# Binding the strands of Cas1 with a nanobody

Exposed β-strands pose a double chemical problem. Their backbone amides and carbonyls need hydrogen-bond partners once water is displaced, while the side chains alongside them, often nonpolar, need a surface of matching shape. A binder has to meet both demands in the same small space.

The target here was a bacterial sequence from the CRISPR-associated endonuclease Cas1, possibly a single domain of the protein, and the binder was a nanobody. All structures and outcomes below came from computation, so experiments might tell a different story.

Target sequence: MQLIDPKKFGLSSRTIIGKLSQNHFVIIKDRKSRIIMKDGNQILEQINLLHDNKQNIVISLATNAPVCSKATAFLMERGIDILSLEKH

Starting nanobody: QVQLVESGGGLVQAGGSLRLSCAASGITSSIIEDGWYRQAPGKERELVAGILTSLGLTYYADSVKGRFTISRDNAKNTVYLQMNSLKPEDTAVYYCAALDKADDDTDYWGQGTQVTVSS

Here is the predicted structure of the unmutated complex.
């Protein structure tokens, strides 16, 4: 995965995004706190900004945080796969 | 150019293990070889596992979490996928993938290696 500059997509410099392929991008959330619906909505806004700048891409969430069942369903309904992060 | 060659696939019974290898050759100085995908008949290609070397992280599809382990041998330009506790649902053609960090329009794929898990 190649890290990309989030500012190119109008995202905060604190946003961590990676490219897996030409058509597959990942938002990375490396944190201990659980991802809840508030976080799910923020992630969706970040996804929408990526789509505004690059069409025909798949976007995934990669996180080592627990994801609550509501946020999981919310993201999956929108075609957002959730990947598990591990320390290397 | 760059060529990716997968190996280590085969037929295995459920609960078994396989280790896939992906070797990169050619002009590899701008290549990030760091991911495994799979495609079952009639399904779309899906991500299985990958490495984000710059942050010291690995990532996995939920369906393989805790069963599969990705690793890299930088000296050999080789990426491995250790597959344990295999299930019939893991039956697919497995592809390794690489990015060219100098060319946003170029992705590299291997030819694939078949993994078949019998019950």
């Amino acid at each position: 995965m190649q890290l990309i500059d989030p500012k190119k997509f109008g995202l905060s410099s604190r946003t961590i995004i990676g490219k897996l392929s030409q058509n597959h991008f990942v938002i990375i959330k490396d944190r201990k706190s659980r991802i809840i619906m508030k976080d799910g909505n923020q992630i969706l806004e970040q996804i929408n900004l990526l789509h505004d700048n690059k069409q025909n891409i798949v976007i995934s969430l990669a996180t080592n945080a627990p994801v609550c069942s509501k946020a999981t369903a919310f993201l999956m309904e929108r075609g957002i796969d959730i990947l598990s992060l591990e320390k290397h | 150019q760059v060529q990716l060659v997968e190996s280590g696939g085969g037929l295995v019974q459920a609960g078994g293990s396989l280790r896939l290898s992906c070797a990169a050759s050619g002009i590899t100085s701008s290549i990030i070889e760091d991911g495994w995908y799979r495609q079952a008949p009639g399904k779309e290609r899906e991500l299985v596992a990958g490495i984000l070397t710059s942050l010291g992280l690995t990532y996995y599809a939920d369906s393989v979490k805790g069963r599969f382990t990705i690793s890299r041998d930088n000296a050999k330009n080789t990426v491995y996928l250790q597959m344990n506790s295999l299930k019939p649902e893991d039956t697919a053609v497995y592809y390794c993938a690489a990015l060219d960090k100098a060319d946003d329009d170029t992705d590299y794929w291997g030819q694939g290696t078949q993994v078949t898990v019998s019950s």

Residues are numbered sequentially along each chain, without an antibody numbering scheme. Each mutant was built on the best design so far, called the current lead, and compared with it.

In the starting model, the binder's CDR2 and the framework just after it ran along the target's C-terminal strand, with backbone hydrogen bonds from G56, T58 and Y60 to target H88, E86 and S84, respectively. CDR1 and CDR2 met the target's N-terminus, M1 to L3, while CDR3 lay against target K19 to Q22.

## The loops around the target's N-terminus and K19

When it came to S54I, in CDR2, predicted binding to the target got worse. The serine had only grazed target L3, and with isoleucine the complex could not be modelled with confidence. A nonpolar group near a leucine might seem a natural match, but without a dependable pose the cause of the decline stayed unknown. The starting design remained the current lead.

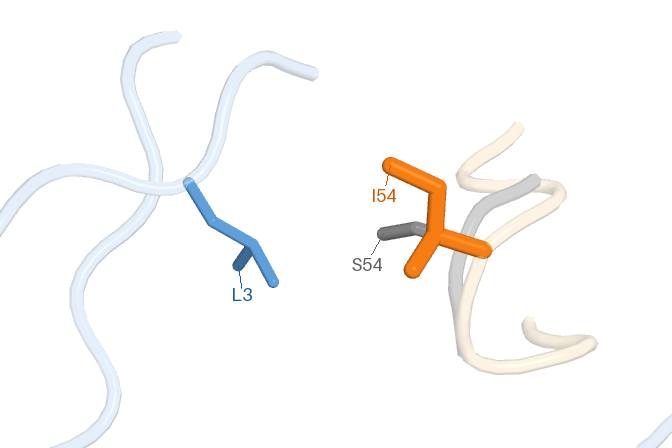
The S54I edit beside target L3, with the old side chain in gray, the new one in orange and the target in blue. Each close-up shows one of several predicted models, with close polar atoms joined by dashes; the description keeps to bonds found in a majority of the models.

With D104E introduced in CDR3, the computed affinity of the binder held steady. The aspartate had formed a salt bridge with target K19 and hydrogen-bonded to it through its own backbone. Glutamate, one methylene longer, kept the backbone bond but paired its charge with target K8, and binder Y59 gained a hydrogen bond to the backbone of target M1. Trading one lysine for another was apparently an even exchange, and the edit was not kept.

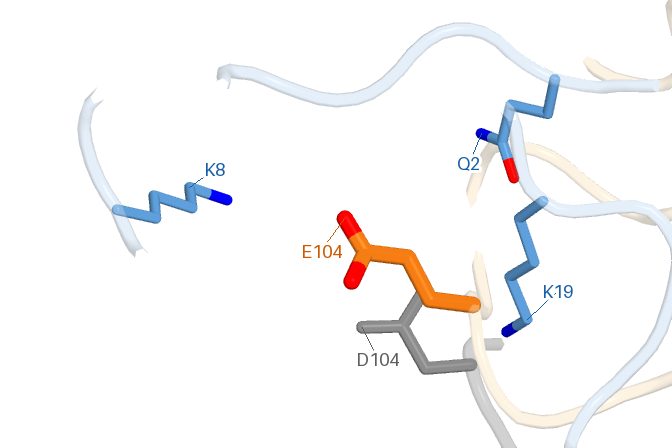
The D104E edit with target Q2, K8 and K19.

The next mutant carried I32Q in CDR1, and the predicted outcome for binding was a decline. Isoleucine had packed against target Q2, whereas glutamine only brushed M1 and Q2. The flexible amide probably gave up nonpolar contact without finding a hydrogen bond in return, so I32 stayed.

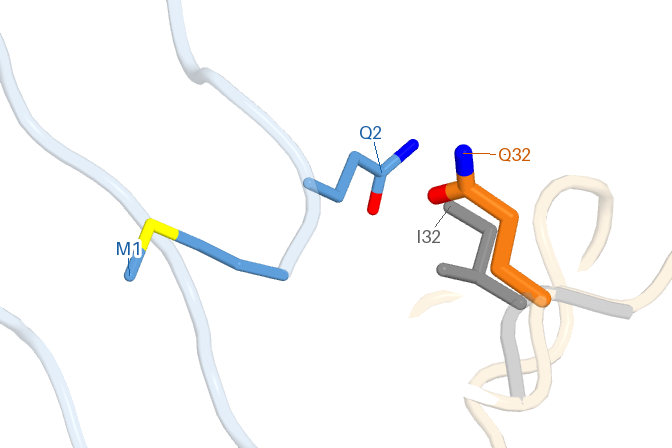
The I32Q edit near target M1 and Q2.

## The surface between M1 and L20

When Y59K in CDR2 and L99N in CDR3 were made together, modelled recognition of the target deteriorated sharply. Y59 had rested on target M1 and L20, and L99 on target L20 and S21. The mutant yielded no reliable pose. Placing a charge and a short amide against this largely nonpolar surface may have been costly, but the two effects could not be separated, and both edits were dropped.

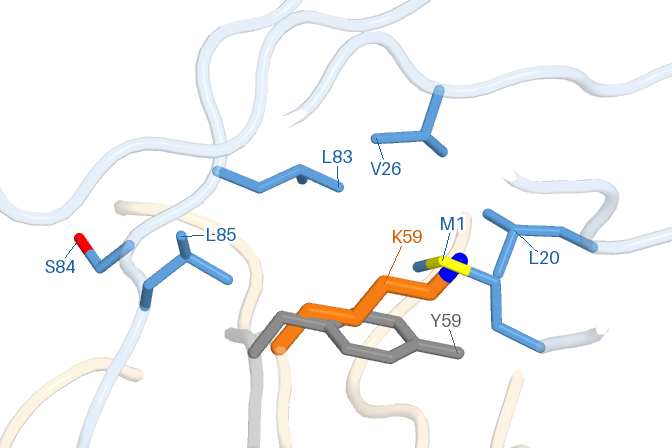
The Y59K edit, with the mutant laid onto the earlier design's pose, among target M1, L20, V26, L83, S84 and L85.

The variant combining L52D in CDR2 with L99Q gained a great deal of predicted affinity. L52 had packed on target M1 and L3, and the aspartate kept only the M1 contact. Q99 still lay against target L20, as the leucine had, and although it left S21 it now hydrogen-bonded to the backbone of K19 and L20. Elsewhere, binder Y37 gained a bond to the L20 backbone and T58 one to target H88, while I32 lost its packing on Q2 and L47 its packing on L20.

Glutamine can pack with its methylenes while its amide satisfies exposed backbone, which offers a plausible explanation. Neither edit was tested alone, however, so the credit belonged to the pair. This mutant became the current lead.

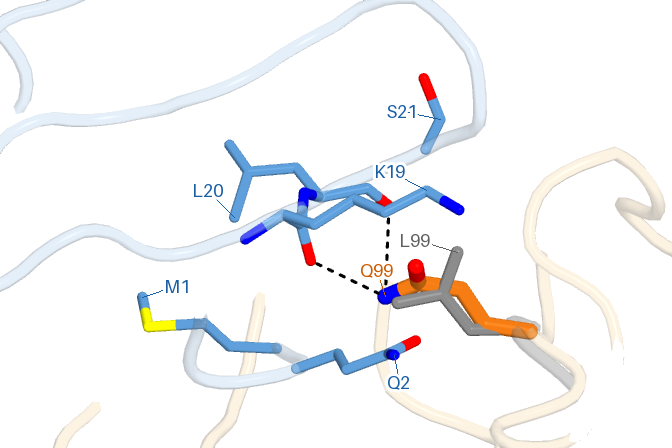
The L99Q edit with target M1, Q2, K19, L20 and S21.

## CDR2 along the C-terminal strand

As for L57I, binding was predicted to get worse. In the current lead, L57 reached target I28, L85 and K87, but isoleucine touched only L85. Binder I51 also lost its backbone pairing with target M1, amid other rearrangements. The two side chains are isomers, so shape was the likely issue: isoleucine branches next to the backbone and carries less bulk at its far end. Leucine was retained.

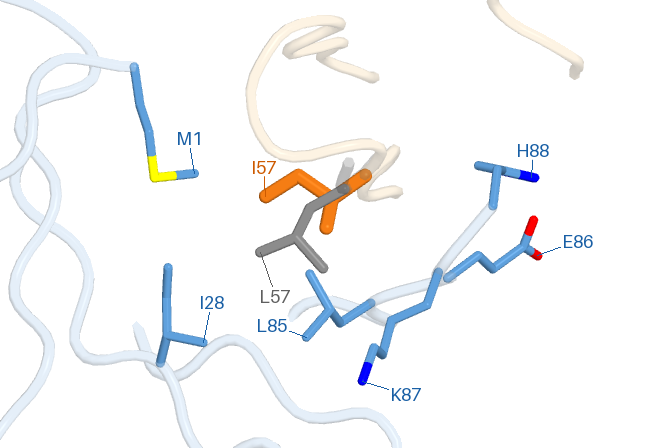
The L57I edit among target M1, I28, L85, E86, K87 and H88.

With T58Q introduced, the modelled affinity fell steeply. Like threonine, glutamine paired its backbone with target E86 and both packed on and hydrogen-bonded to H88, so the local contacts did not explain the result. Farther off, binder Y59 shifted from target L20 to L85, and Q99 lost its bond to the L20 backbone. Threonine's strong preference for strand geometry may have mattered, and it stayed.

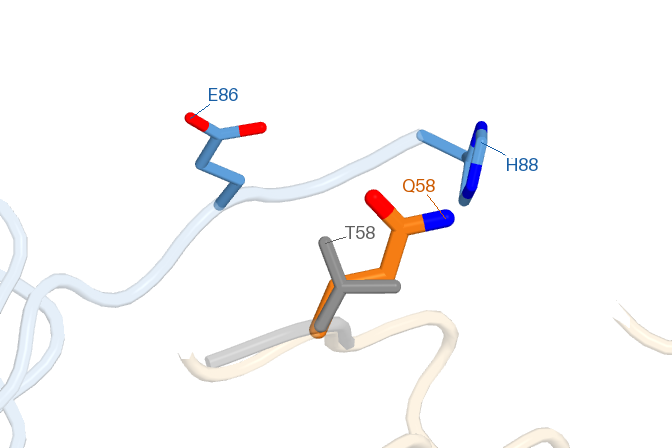
The T58Q edit beside target E86 and H88.

## Contacts with M1 and Q2

The change D34H was made in CDR1, and the computed result was a decline in binding. The aspartate had hydrogen-bonded to the backbone of target M1, whereas histidine made no lasting contact. Binder E33 took over a bond to M1, but the I51 backbone pairing with M1 and the Y37 bond to target L20 disappeared. The ring may have been too bulky for this spot, and the edit was discarded.

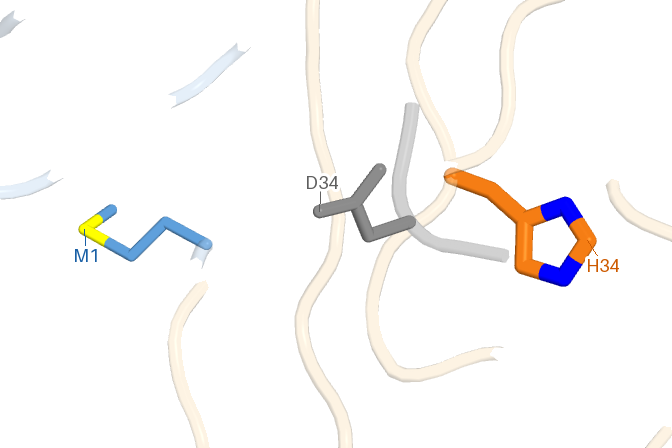
The D34H edit near target M1.

Once K101F was made in CDR3, predicted recognition of the target deteriorated greatly. Lysine had hardly reached target Q2, while phenylalanine packed on both M1 and Q2, and binder D107 gained a salt bridge with target K19. These gains left the outcome unexplained, a reminder that added contacts need not mean a better complex. The current lead kept K101.

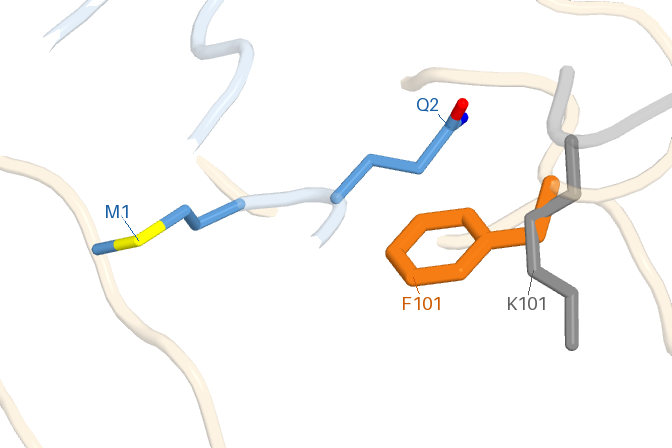
The K101F edit with target M1 and Q2.

The D52Y variant lost much of its predicted affinity. Aspartate had sat against target M1, and the tyrosine mutant could not be placed on the target with any certainty. Both leucine and aspartate had been accommodated here, so the size of the aromatic ring was a reasonable suspect, though an unconfirmed one. D52 was kept.

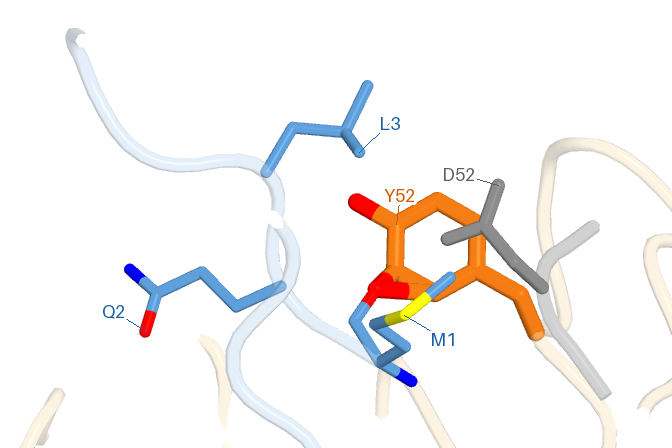
The D52Y edit with target M1, Q2 and L3.

In the case of I32P, modelled binding got worse. By now I32 touched target M1 and Q2 only lightly, and proline made no persistent contact at all. Binder D52 gained a bond to the M1 backbone, but D34 and I51 lost theirs, and Y37 lost its bond to target L20. Proline restricts the backbone and has no amide hydrogen, so it may have reshaped CDR1 and disturbed its neighbours. It was not adopted.

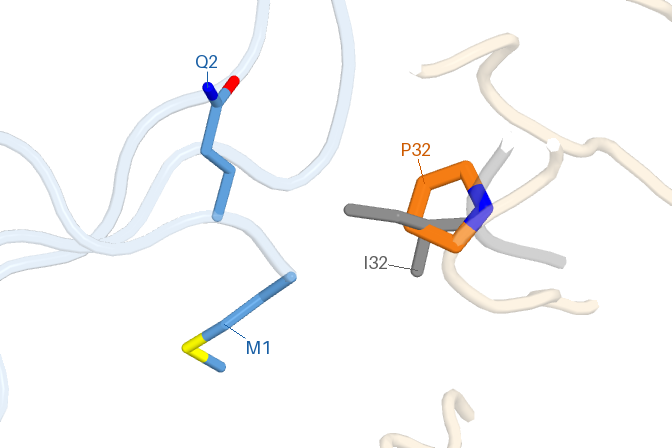
The I32P edit near target M1 and Q2.

## The nonpolar patch and its borders

With Y59M introduced, the predicted affinity for the target rose. Tyrosine had packed on target M1 and L20. Methionine kept both and extended to A62, L83 and L85. Binder L47 regained its contact with L20 and Q99 settled against K19 and S21, although Y37 lost its bond to the L20 backbone. A flexible, uncharged chain could presumably follow this uneven nonpolar surface better than a rigid ring. The mutant became the current lead.

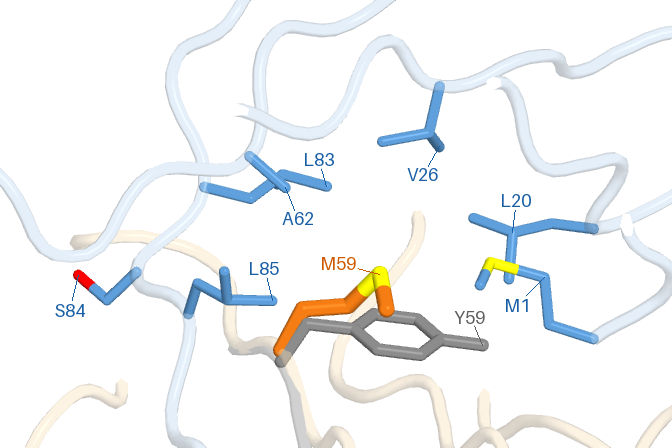
The Y59M edit among target M1, L20, V26, A62, L83, S84 and L85.

The neighbouring position received T58I, and the outcome for computed binding was a large decline. Isoleucine preserved the backbone pairing with target E86 and the packing on H88, but had no hydroxyl to hydrogen-bond with the histidine. Binder L47, L57 and M59 also lost contact with target L20, K87 and L83, respectively, though M59 picked up V26.

The missing bond could not be the whole story at this position, since glutamine had kept it and fared badly too. Threonine, which was retained, seemed to suit the site by being small, β-branched and polar at once.

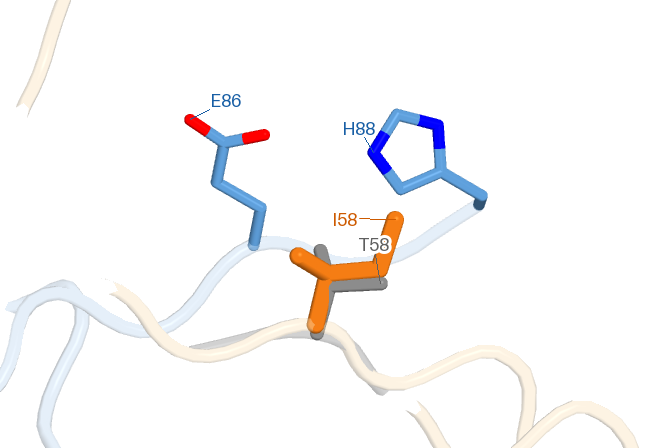
The T58I edit beside target E86 and H88.

When M59Y was combined with D107E in CDR3, recognition was predicted to deteriorate severely. The restored tyrosine touched only target M1 and L20, giving up A62, L83 and L85. E107 kept the aspartate's packing on target Q22 and its bond to that residue's backbone, but lost S21. Binder D34 and I51 also lost their bonds to M1. The earlier comparison at position 59 suggested that tyrosine caused part of the loss, while the share of D107E remained unknown. Neither edit was carried forward.

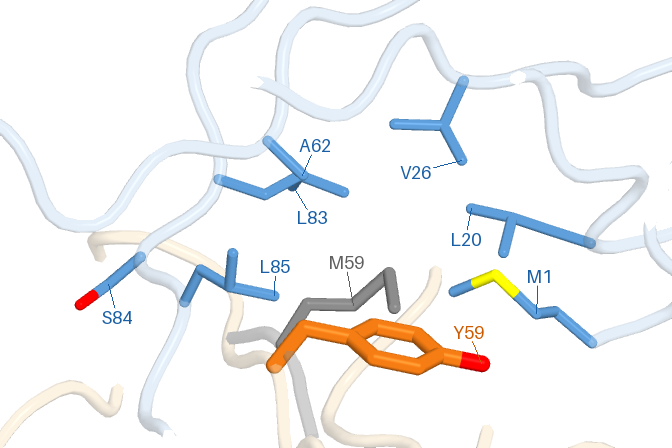
The M59Y edit among target M1, L20, V26, A62, L83, S84 and L85.

## Around the backbone of L20

The D34S variant gained affinity in the prediction. Aspartate had packed on target M1 and bonded to its backbone. Serine switched partners, packing on target L20 and bonding to the backbone there. Binder Y37, D52 and M59 added packing on target H24, L3 and V26, respectively. Unlike a carboxylate, a hydroxyl can donate a hydrogen bond and is fairly cheap to bury, and its small size may have let the surfaces settle together. This mutant became the current lead.

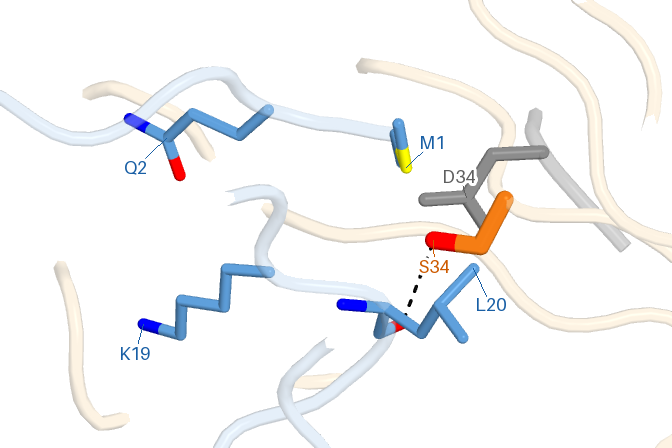
The D34S edit with target M1, Q2, K19 and L20.

## The rim of the interface

When it came to L57F, predicted binding stayed about where it was. Phenylalanine kept leucine's contacts with target I28, L85 and K87 and added D30, while binder L55 reached target I16. Read alongside L57I, this suggested that the position needed enough reach to span those residues, with no reward for more. The current lead kept leucine.

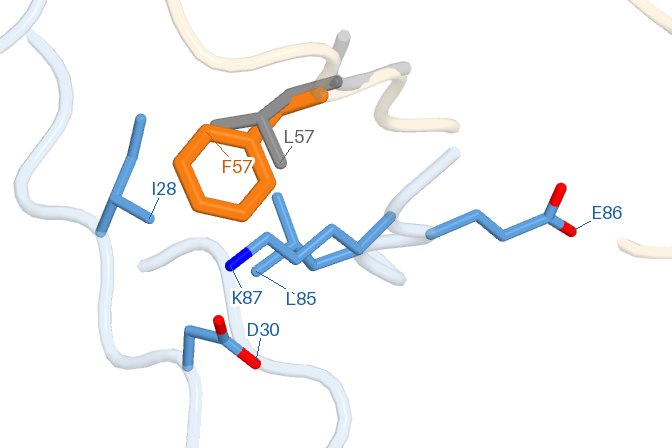
The L57F edit among target I28, D30, L85, E86 and K87.

With S34G and D107R introduced together, the computed affinity fell a long way. Glycine lost the serine's hold on target L20. Arginine bonded to the L20 backbone but abandoned the aspartate's contacts with target S21 and Q22. Binder I32 and E33 also lost contacts with target M1, and Y37 a hydrogen bond to H24. A looser CDR1, a reversed charge near target K19, or both could have been responsible. The pair was discarded.

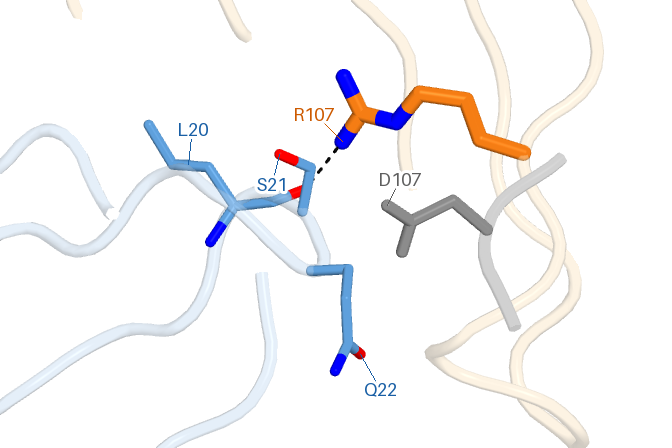
The D107R edit with target L20, S21 and Q22.

Another mutant carried L55F in CDR2, and the modelled outcome for binding was essentially no change. Either side chain packed on target L3. Binder Q99 gained contacts with target Q2 and the L20 backbone, while D52 slipped off L3 and L57 off I28. The gains and losses may have cancelled, and the edit was not kept.

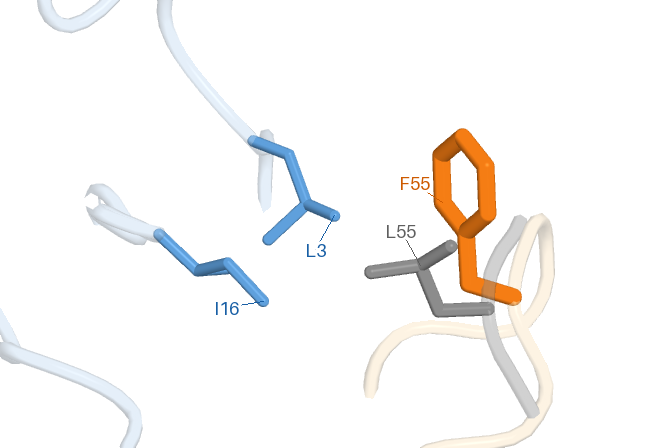
The L55F edit with target L3 and I16.

When S54Y was made, predicted recognition continued much as before. Tyrosine packed on target L3, which serine had scarcely met, but the contact brought no evident benefit and serine stayed. Since this large ring was tolerated, bulk alone could not account for the earlier result with isoleucine.

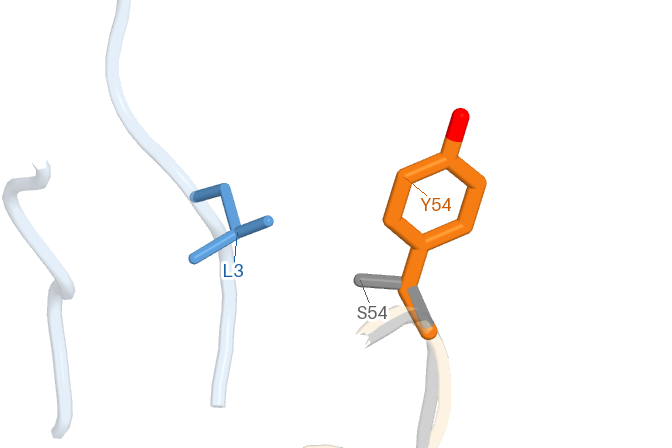
The S54Y edit beside target L3.

## What this target wants from a binder

The best design overall carried D34S, L52D, Y59M and L99Q. It was predicted to bind far better than the starting nanobody, and its interface was modelled with confidence.

Final nanobody: QVQLVESGGGLVQAGGSLRLSCAASGITSSIIESGWYRQAPGKERELVAGIDTSLGLTMYADSVKGRFTISRDNAKNTVYLQMNSLKPEDTAVYYCAAQDKADDDTDYWGQGTQVTVSS

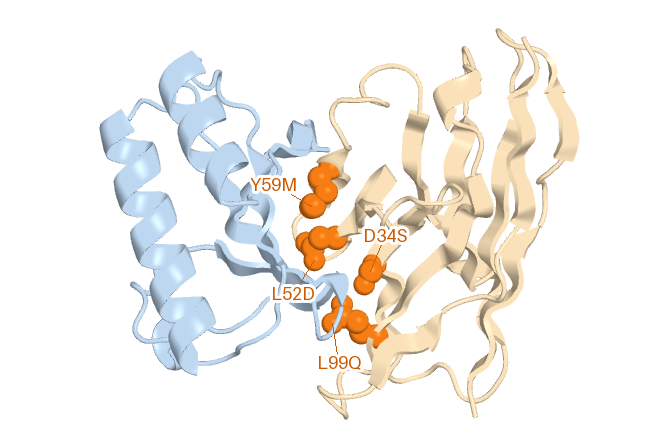
The whole final complex, with the target in pale blue, the binder in pale orange and the side chains that differ from the start as orange spheres.

The predictions favored a binder that paired its backbone with the target's strands, through G56, T58 and Y60 at the C-terminal end and through E33 and I51 at target M1. Within this frame, they favored threonine at 58, leucine or phenylalanine at 57, and a flexible methionine at 59 over target M1, V26, A62, L83 and L85.

Beside the exposed backbone of target K19 and L20, the models preferred neutral hydrogen-bonding side chains: a small serine at 34 and glutamine at 99, the latter supported only in combination with D52. Isoleucine at 32 and aspartate at 107 were worth keeping, although 107 was never changed alone. Position 104 accepted either acid, and aromatic rings at 54 and 55 were tolerated without gain.

The predictions argued against rings at binder positions 34, 52 and 101, isoleucine at 54 or 57, glutamine or proline at 32, and larger replacements for T58. Overall, they favored side chains that fitted closely while leaving the backbone hydrogen bonds around them intact.